Engineer: How does an antibody grip a site where hydrophobic side chains lie among acids and bases? It has to cover the greasy parts without burying charges that have no partner. The target is a PqqD family protein from unclassified Theionarchaea, possibly one domain of it: MIPERREDVICREEEFGAIIFDPEAGRMHKINKTGLFIWNLCDGKTDVDAIAETLAESEEESSAPVKDAVKAFLKDMNERKLIRWH

The starting antibody Fv is: VH: EVQLVESGGGLVKPGGSLRLSCAASGFTISSYVMHWVRQTPEKRLEWVATITARRGETYFPDSVKGRFTISRDNAKNSLYLQMNSLRAEDTAVYYCARDGYDYESGKFLHMDVWGQGTTVTVSS VL: DIVMTQTPLSLSVTPGQPASISCKSSQRLGPYVESLNLNWYLQKPGQSPQLLIYYISNRASGVPDRFSGSGSGTDFTLKISRVEAEDVGVYYCMQDIRGRITFGGGTKVEIK

Here is the predicted structure of the unmutated complex.
Amino acid sequence: MIPERREDVICREEEFGAIIFDPEAGRMHKINKTGLFIWNLCDGKTDVDAIAETLAESEEESSAPVKDAVKAFLKDMNERKLIRWH
Amino acid sequence: EVQLVESGGGLVKPGGSLRLSCAASGFTISSYVMHWVRQTPEKRLEWVATITARRGETYFPDSVKGRFTISRDNAKNSLYLQMNSLRAEDTAVYYCARDGYDYESGKFLHMDVWGQGTTVTVSS
Amino acid sequence: DIVMTQTPLSLSVTPGQPASISCKSSQRLGPYVESLNLNWYLQKPGQSPQLLIYYISNRASGVPDRFSGSGSGTDFTLKISRVEAEDVGVYYCMQDIRGRITFGGGTKVEIK
Repeated sequence: MIPERREDVICREEEFGAIIFDPEAGRMHKINKTGLFIWNLCDGKTDVDAIAETLAESEEESSAPVKDAVKAFLKDMNERKLIRWH
Repeated sequence: EVQLVESGGGLVKPGGSLRLSCAASGFTISSYVMHWVRQTPEKRLEWVATITARRGETYFPDSVKGRFTISRDNAKNSLYLQMNSLRAEDTAVYYCARDGYDYESGKFLHMDVWGQGTTVTVSS
Repeated sequence: DIVMTQTPLSLSVTPGQPASISCKSSQRLGPYVESLNLNWYLQKPGQSPQLLIYYISNRASGVPDRFSGSGSGTDFTLKISRVEAEDVGVYYCMQDIRGRITFGGGTKVEIK
């Protein structure tokens, strides 16, 4: 499963993380720094396991708890219709 | 002046059909997210349909999915709700409401404009 | 779907006294994503609903500062610091984080 950000959403980085603007739905979503890191890896080329490995390396953590966090975030993004899957 | 006016409500028997209209003035309907929201006799508010601004994607709760459709006619600047297979629990005042993002003001709207409503009664 | 539960069902308030309305969601409204789509509406007698508070705590244009909203997670509150006669009506919370909008059951506010 390979997540990809919708092309038409706009992400503005902030000190707390980022704001994602969805012009189709007229909605704004506030994500934290970990969420932003994952969001930037949703490029349509990096699978869930690779995203988790990259995040675990960045945070010097074991990959298992990080993988659960990545899956939870991507589930939420999918339910908000902000990503698609390949 | 931004305004929404619903019409087409009435008395209908169970299993029947009805089409509601919502005429918009003071703004271009296709530039905004539009909803239908109903208010039951018990005064509960229930969302029943959405059409999105640019792509015109539609969303419905499970209670009406497959029975209701939402559409717009941009030439008439109007929103429609086609209701089929009506049931007693569909009895309500039906409002249309504007939502989405206003590029001129730079603000999200949050269902800022509602019509006055049109009454649908489903009864034998 | 997310169920929004409002309490109390009704309030009878002496003019000038505070009022507080609770709205609880059946699910957390964004564990890694803060939900900003928790709104409050007032329906005055004989009128359509009108926006009071958007994004949990922001007052809509023209709404007096005696109205305030707060909350996070599953628990949200609307407060009226001093209830006035024009505040009579039914108050509803609403969420729209996944495009499947749900409203609370409503809280009727009356003057006694």

Analyst: The structures and outcomes here are all predictions, with no affinity measurements behind them. H: and L: mark the heavy and light chains, each numbered sequentially, and target residues have no prefix.

Engineer: What comes of threonine in place of H:Arg54, isoleucine in place of H:Tyr101 and tyrosine in place of L:Asp96?

Analyst: These lie in CDR-H2, CDR-H3 and CDR-L3, with unknown contacts because the starting design has no reliable placement on the target. The combination is predicted to be damaging. Placement stays uncertain, and no single swap can be blamed.

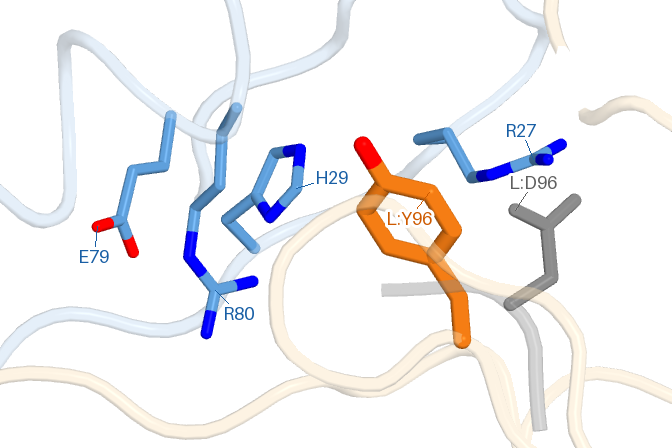
Tyrosine (orange) in place of L:Asp96 (gray), with target Arg27, His29, Glu79 and Arg80 in blue. These views use one predicted model apiece and draw its polar contacts as dashes; a bond that most other predictions lack is treated as absent in the text.

Engineer: And glycine in place of H:Arg55, arginine in place of L:Tyr32 and phenylalanine in place of L:Tyr55?

Analyst: This step, spanning CDR-H2, CDR-L1 and CDR-L2, is also predicted to be damaging. Neither version docks clearly enough to show why.

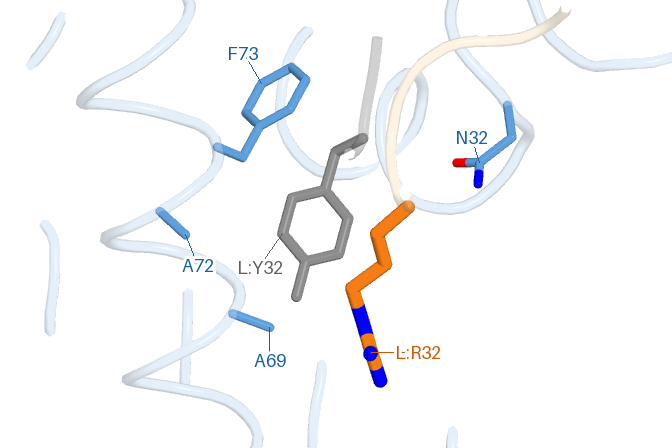
Arginine in place of L:Tyr32, with target Asn32, Ala69, Ala72 and Phe73.

Engineer: What about arginine in place of H:Phe108?

Analyst: Trading this CDR-H3 ring for a charge is predicted to be damaging. Lost hydrophobic surface may matter, but there are no dependable contacts to judge by.

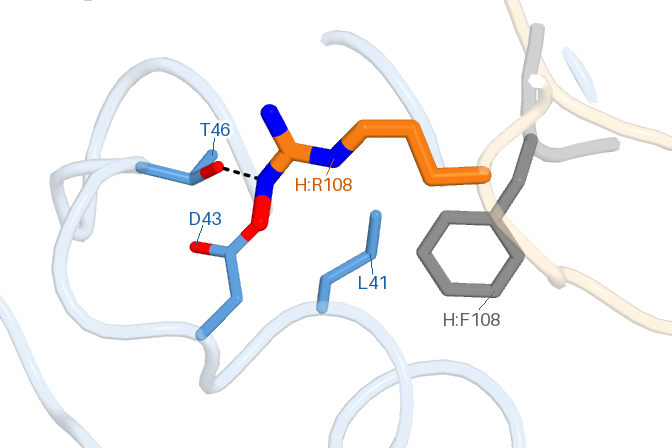
Arginine in place of H:Phe108, the old binder overlaid on the new pose, with target Leu41, Asp43 and Thr46.

Engineer: How about aspartate in place of H:Tyr59, arginine in place of H:Gly100 and tyrosine in place of L:Asp96?

Analyst: Together these CDR-H2, CDR-H3 and CDR-L3 swaps are predicted to be damaging, again without an interpretable interface. The starting design remains the running best.

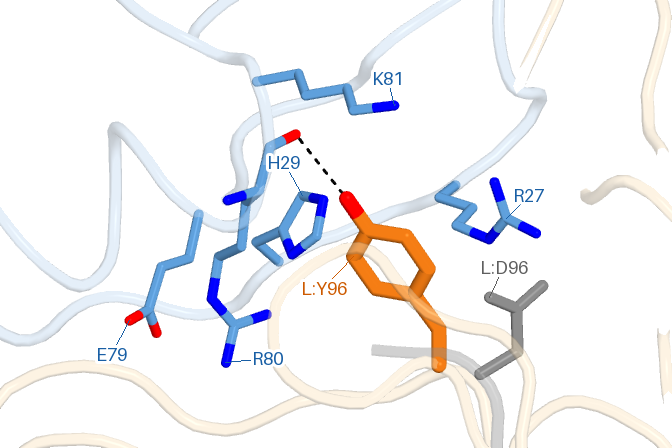
Tyrosine in place of L:Asp96, with target Arg27, His29, Glu79, Arg80 and Lys81.

Engineer: What does histidine in place of H:Arg54 do?

Analyst: The arginine has no assignable partner. The swap is predicted to be advantageous and gives a new running best. The antibody now takes a definite position, although the histidine has no lasting target contact. Its effect may be indirect, perhaps through the shape of CDR-H2.

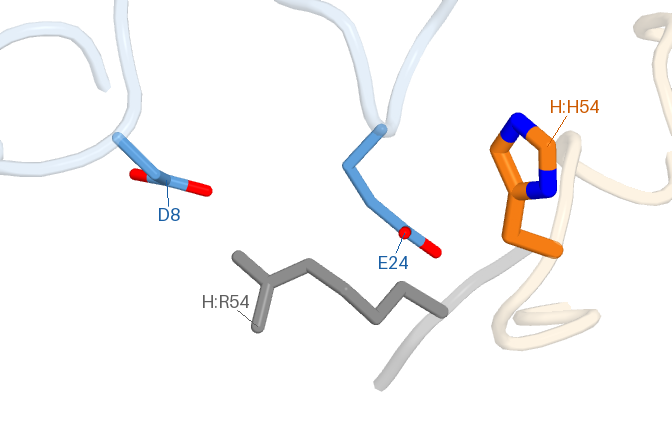
Histidine in place of H:Arg54, with target Asp8 and Glu24.

Engineer: On that design, what about glutamine in place of L:Tyr32?

Analyst: The tyrosine rests against Thr34, Ile38, Ala69 and Phe73, and its backbone hydrogen-bonds to that of target Asn32. Glutamine is predicted to be damaging. The docking becomes uncertain, plausibly because a flexible amide cannot reproduce tyrosine's fit on this largely hydrophobic helical patch.

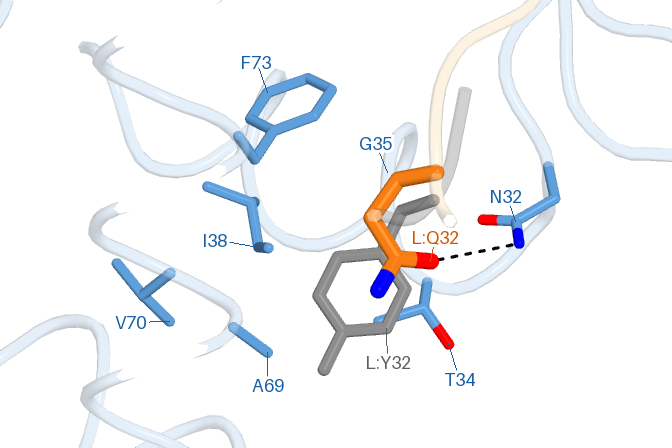
Glutamine in place of L:Tyr32, with target Asn32, Thr34, Ile38, Ala69 and Phe73.

Engineer: And leucine in place of L:Asn37?

Analyst: This CDR-L1 asparagine only grazes Met28. Replacing it is predicted to be severely damaging, and no clear placement survives. So light a contact doesn't explain that, though the amide may form hydrogen bonds that leucine cannot.

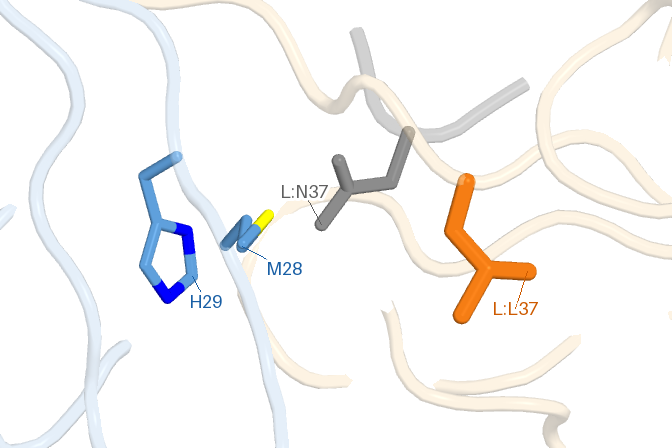
Leucine in place of L:Asn37, with target Met28 and His29.

Engineer: What happens with threonine in place of H:Asp99?

Analyst: The aspartate, in CDR-H3, forms a salt bridge with Arg27. Threonine is predicted to be advantageous and joins the running best. It merely brushes Gly26, but H:Lys107 now lies against Met28, and H:Phe108 against Asp22 and Pro23. Giving up the bridge may let the loop settle more snugly.

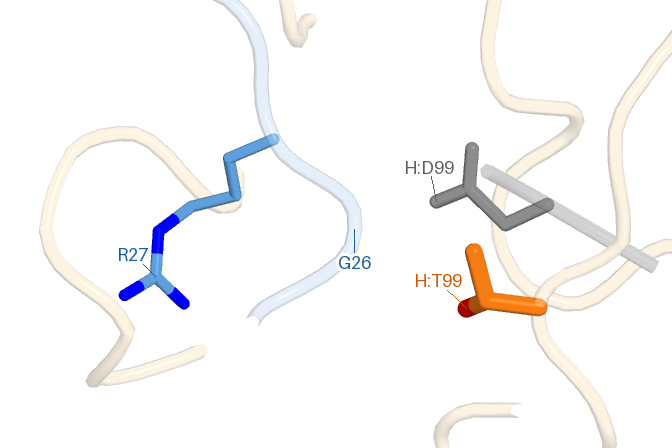
Threonine in place of H:Asp99, with target Gly26 and Arg27.

Engineer: How does serine in place of H:Thr52 fare?

Analyst: This CDR-H2 threonine hydrogen-bonds to Glu24 and leans against it. Serine is predicted to be tolerated, leaving the running best unchanged. The packing goes but the hydrogen bond stays, suggesting that the hydroxyl matters more than the methyl.

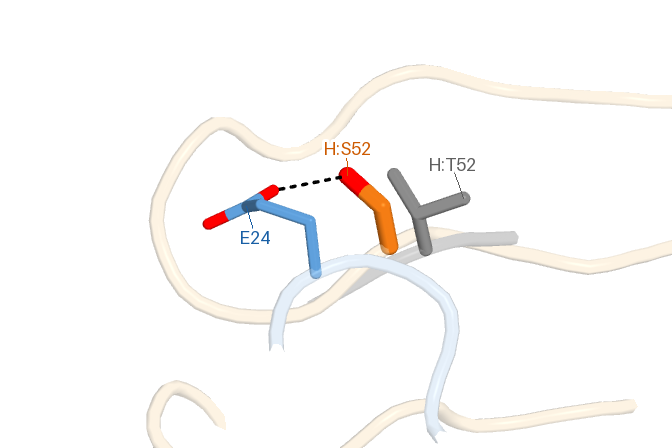
Serine in place of H:Thr52, with target Glu24.

Engineer: What of arginine in place of H:Asp102, aspartate in place of L:Leu29 and serine in place of L:Arg98?

Analyst: H:Asp102 has no stable target contact, and L:Leu29 just skims Arg80. In CDR-L3, L:Arg98 forms salt bridges with Asp76 and Glu79 but presses against the likewise positive Arg80. The trio is predicted to be strongly advantageous, and all three are carried forward.

The serine nestles against Glu79 and Arg80, while the other two new residues have no steady target partner. In CDR-L1, L:Pro31 gains Ala69 and Phe73, and L:Leu36 gains Met28. Meanwhile L:Val33 leaves Arg80, and L:Tyr55 loses its hydrogen bond to the Met28 backbone. Relief of repulsion near Arg80 could contribute, but the swaps' effects cannot be separated.

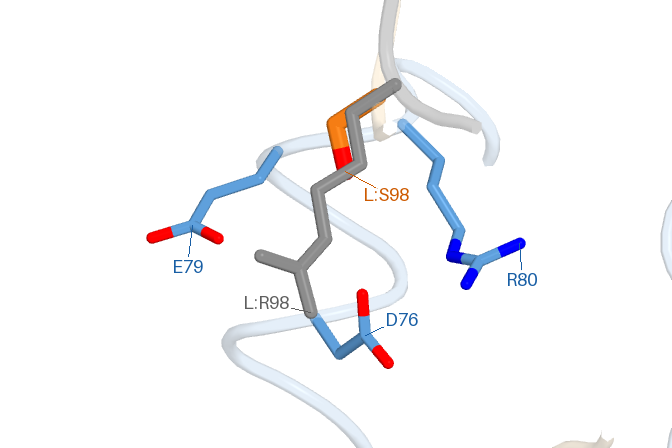
Serine in place of L:Arg98, with target Asp76, Glu79 and Arg80.

Engineer: And glutamate in place of H:Lys107?

Analyst: The lysine lies against Met28. Reversing its charge is predicted to be tolerated, though the swap isn't kept. Glutamate hardly reaches Met28, so neither that packing nor the charge seems decisive.

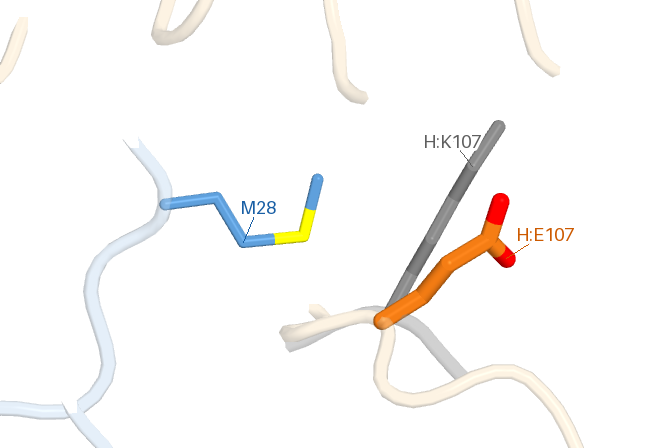
Glutamate in place of H:Lys107, with target Met28.

Engineer: What about asparagine in place of H:Ala53, lysine in place of H:His54 and asparagine in place of H:Arg55?

Analyst: All three hydrogen-bond to Glu24 through their backbones, and H:Arg55 also pairs with Asp8 while sitting near the positive Arg6. The step is predicted to be neutral, so the running best stands. The salt bridge and the repulsion both disappear, and H:Asn53 adds a hydrogen bond to the Pro23 backbone. The bonds to Glu24 persist, which probably explains why these side chains can vary.

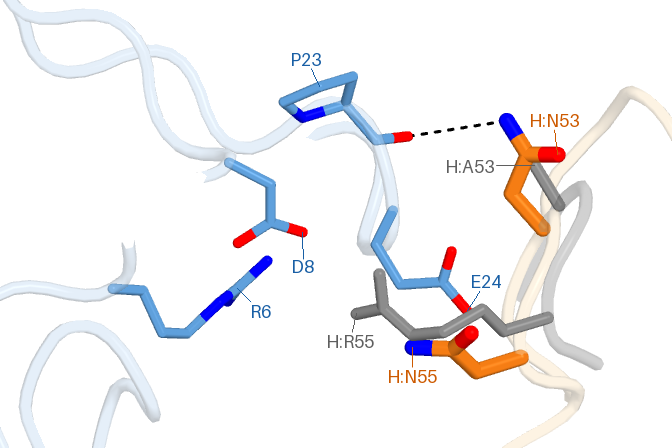
Asparagines in place of H:Arg55 and H:Ala53, with target Arg6, Asp8, Pro23 and Glu24.

Engineer: What does phenylalanine in place of L:Tyr32 do?

Analyst: Tyrosine now covers target Asn32, Thr34, Gly35, Ile38, Ala69 and Phe73, with its backbone bond intact. Removing its hydroxyl is predicted to be damaging. Phenylalanine keeps all those contacts, although L:Pro31 loses Ala69. The hydroxyl may help position the loop, but the contacts explain little.

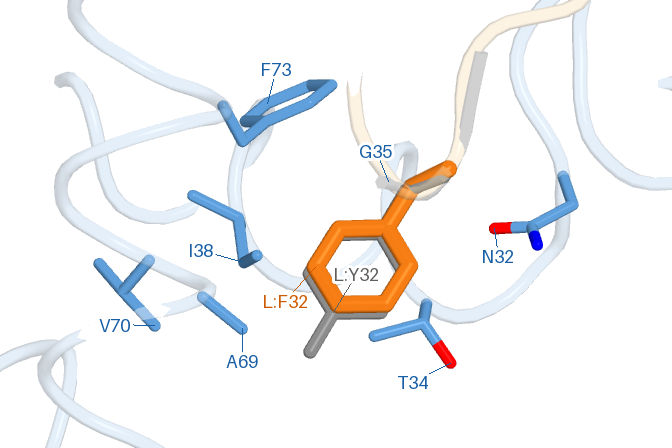
Phenylalanine in place of L:Tyr32, with target Asn32, Thr34, Gly35, Ile38, Ala69 and Phe73.

Engineer: And leucine in place of L:Ile97?

Analyst: This CDR-L3 isoleucine has no persistent target contact. Leucine is predicted to be damaging. It grazes Arg80, L:Asp29 gains a salt bridge with Arg80, and the L:Gly30 backbone bonds to Asp76. However, H:Ala53 loses its packing against Glu24, as does H:Phe108 against Met28. The heavy chain's losses may outweigh the light chain's gains.

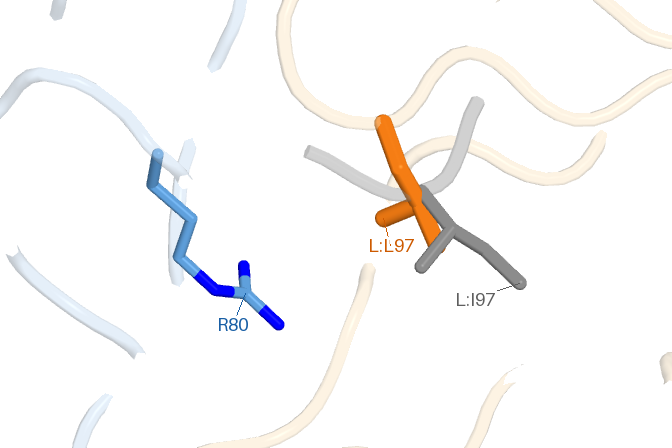
Leucine in place of L:Ile97, with target Arg80.

Engineer: How does serine in place of H:Thr52 fare on the present running best?

Analyst: Threonine still bonds to and rests against Glu24. Again serine is predicted to be tolerated, and again it isn't adopted. This time it keeps both interactions, consistent with a small hydroxyl side chain being enough.

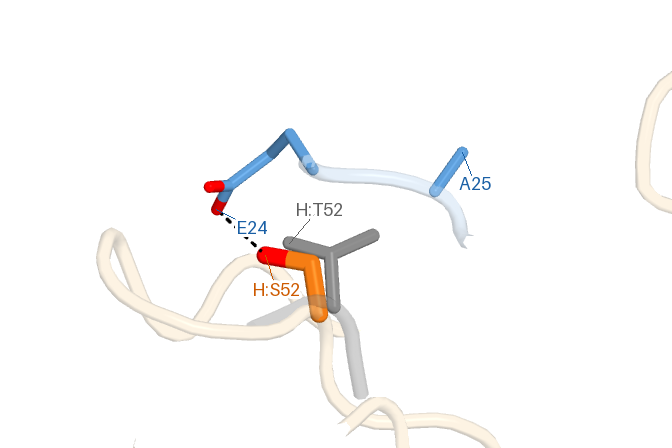
Serine in place of H:Thr52, with target Glu24 and Ala25.

Engineer: What about threonine in place of L:Gly99?

Analyst: The glycine, in CDR-L3, makes faint contact with Arg27. The swap is predicted to be neutral and isn't retained. Threonine meets Lys81 as H:Tyr59 loses it, H:His110 gains Arg27, and L:Ser98 loses Glu79. L:Asp29 pairs with Arg80 but approaches the negative Asp76. These changes appear to cancel.

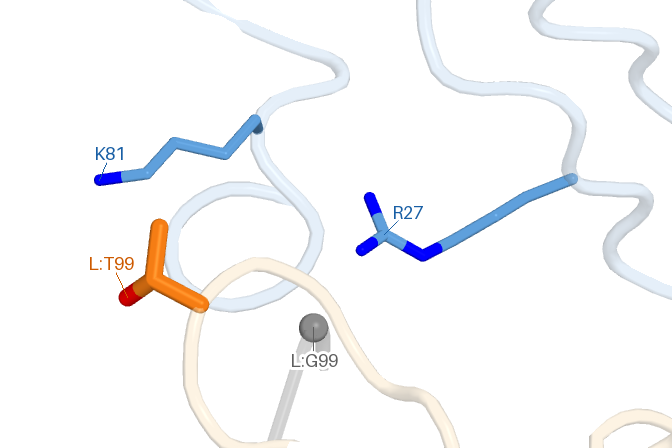
Threonine in place of L:Gly99, with target Arg27 and Lys81.

Engineer: Which design is best overall?

Analyst: The one carrying H:His54, H:Thr99, H:Arg102, L:Asp29 and L:Ser98. It is predicted to be far better than the start, with moderate confidence in its interface: VH: EVQLVESGGGLVKPGGSLRLSCAASGFTISSYVMHWVRQTPEKRLEWVATITAHRGETYFPDSVKGRFTISRDNAKNSLYLQMNSLRAEDTAVYYCARTGYRYESGKFLHMDVWGQGTTVTVSS VL: DIVMTQTPLSLSVTPGQPASISCKSSQRDGPYVESLNLNWYLQKPGQSPQLLIYYISNRASGVPDRFSGSGSGTDFTLKISRVEAEDVGVYYCMQDISGRITFGGGTKVEIK

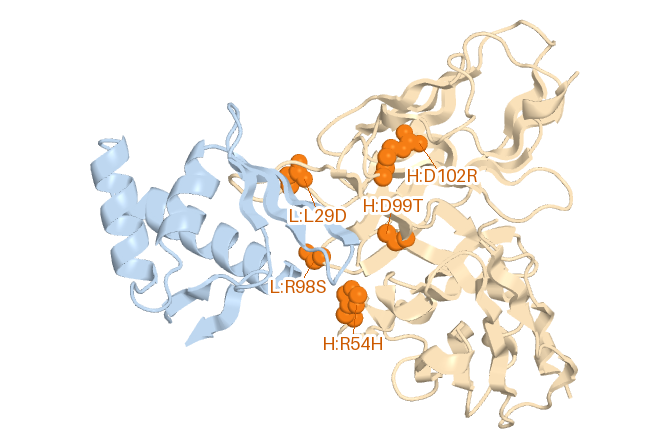
The final complex, with the target pale blue, the binder pale orange and side chains that differ from the start as orange spheres.

Engineer: So what does this target want from a binder?

Analyst: The predictions favor L:Tyr32 on the helical patch around Ile38 and Phe73, flanked by nonpolar L:Pro31 and L:Val33. Along the target's strand, L:Glu34 pairs with Lys30, L:Asn37 hydrogen-bonds to the Met28 backbone, and L:Asp96 pairs with Arg27, while the ring of H:Phe108 covers Asp22, Pro23 and Gly26 through Met28. CDR-H2 holds Glu24 with its backbone and a small hydroxyl side chain at H:52.

They also favor histidine over arginine at H:54, threonine over aspartate at H:99, and serine at L:98 together with H:Arg102 and L:Asp29. They argue against glutamine or even phenylalanine at L:32, leucine at L:37 or L:97, and arginine at H:108. Close packing and backbone hydrogen bonds appear a better guide here than added salt bridges, especially where a like charge sits beside the partner.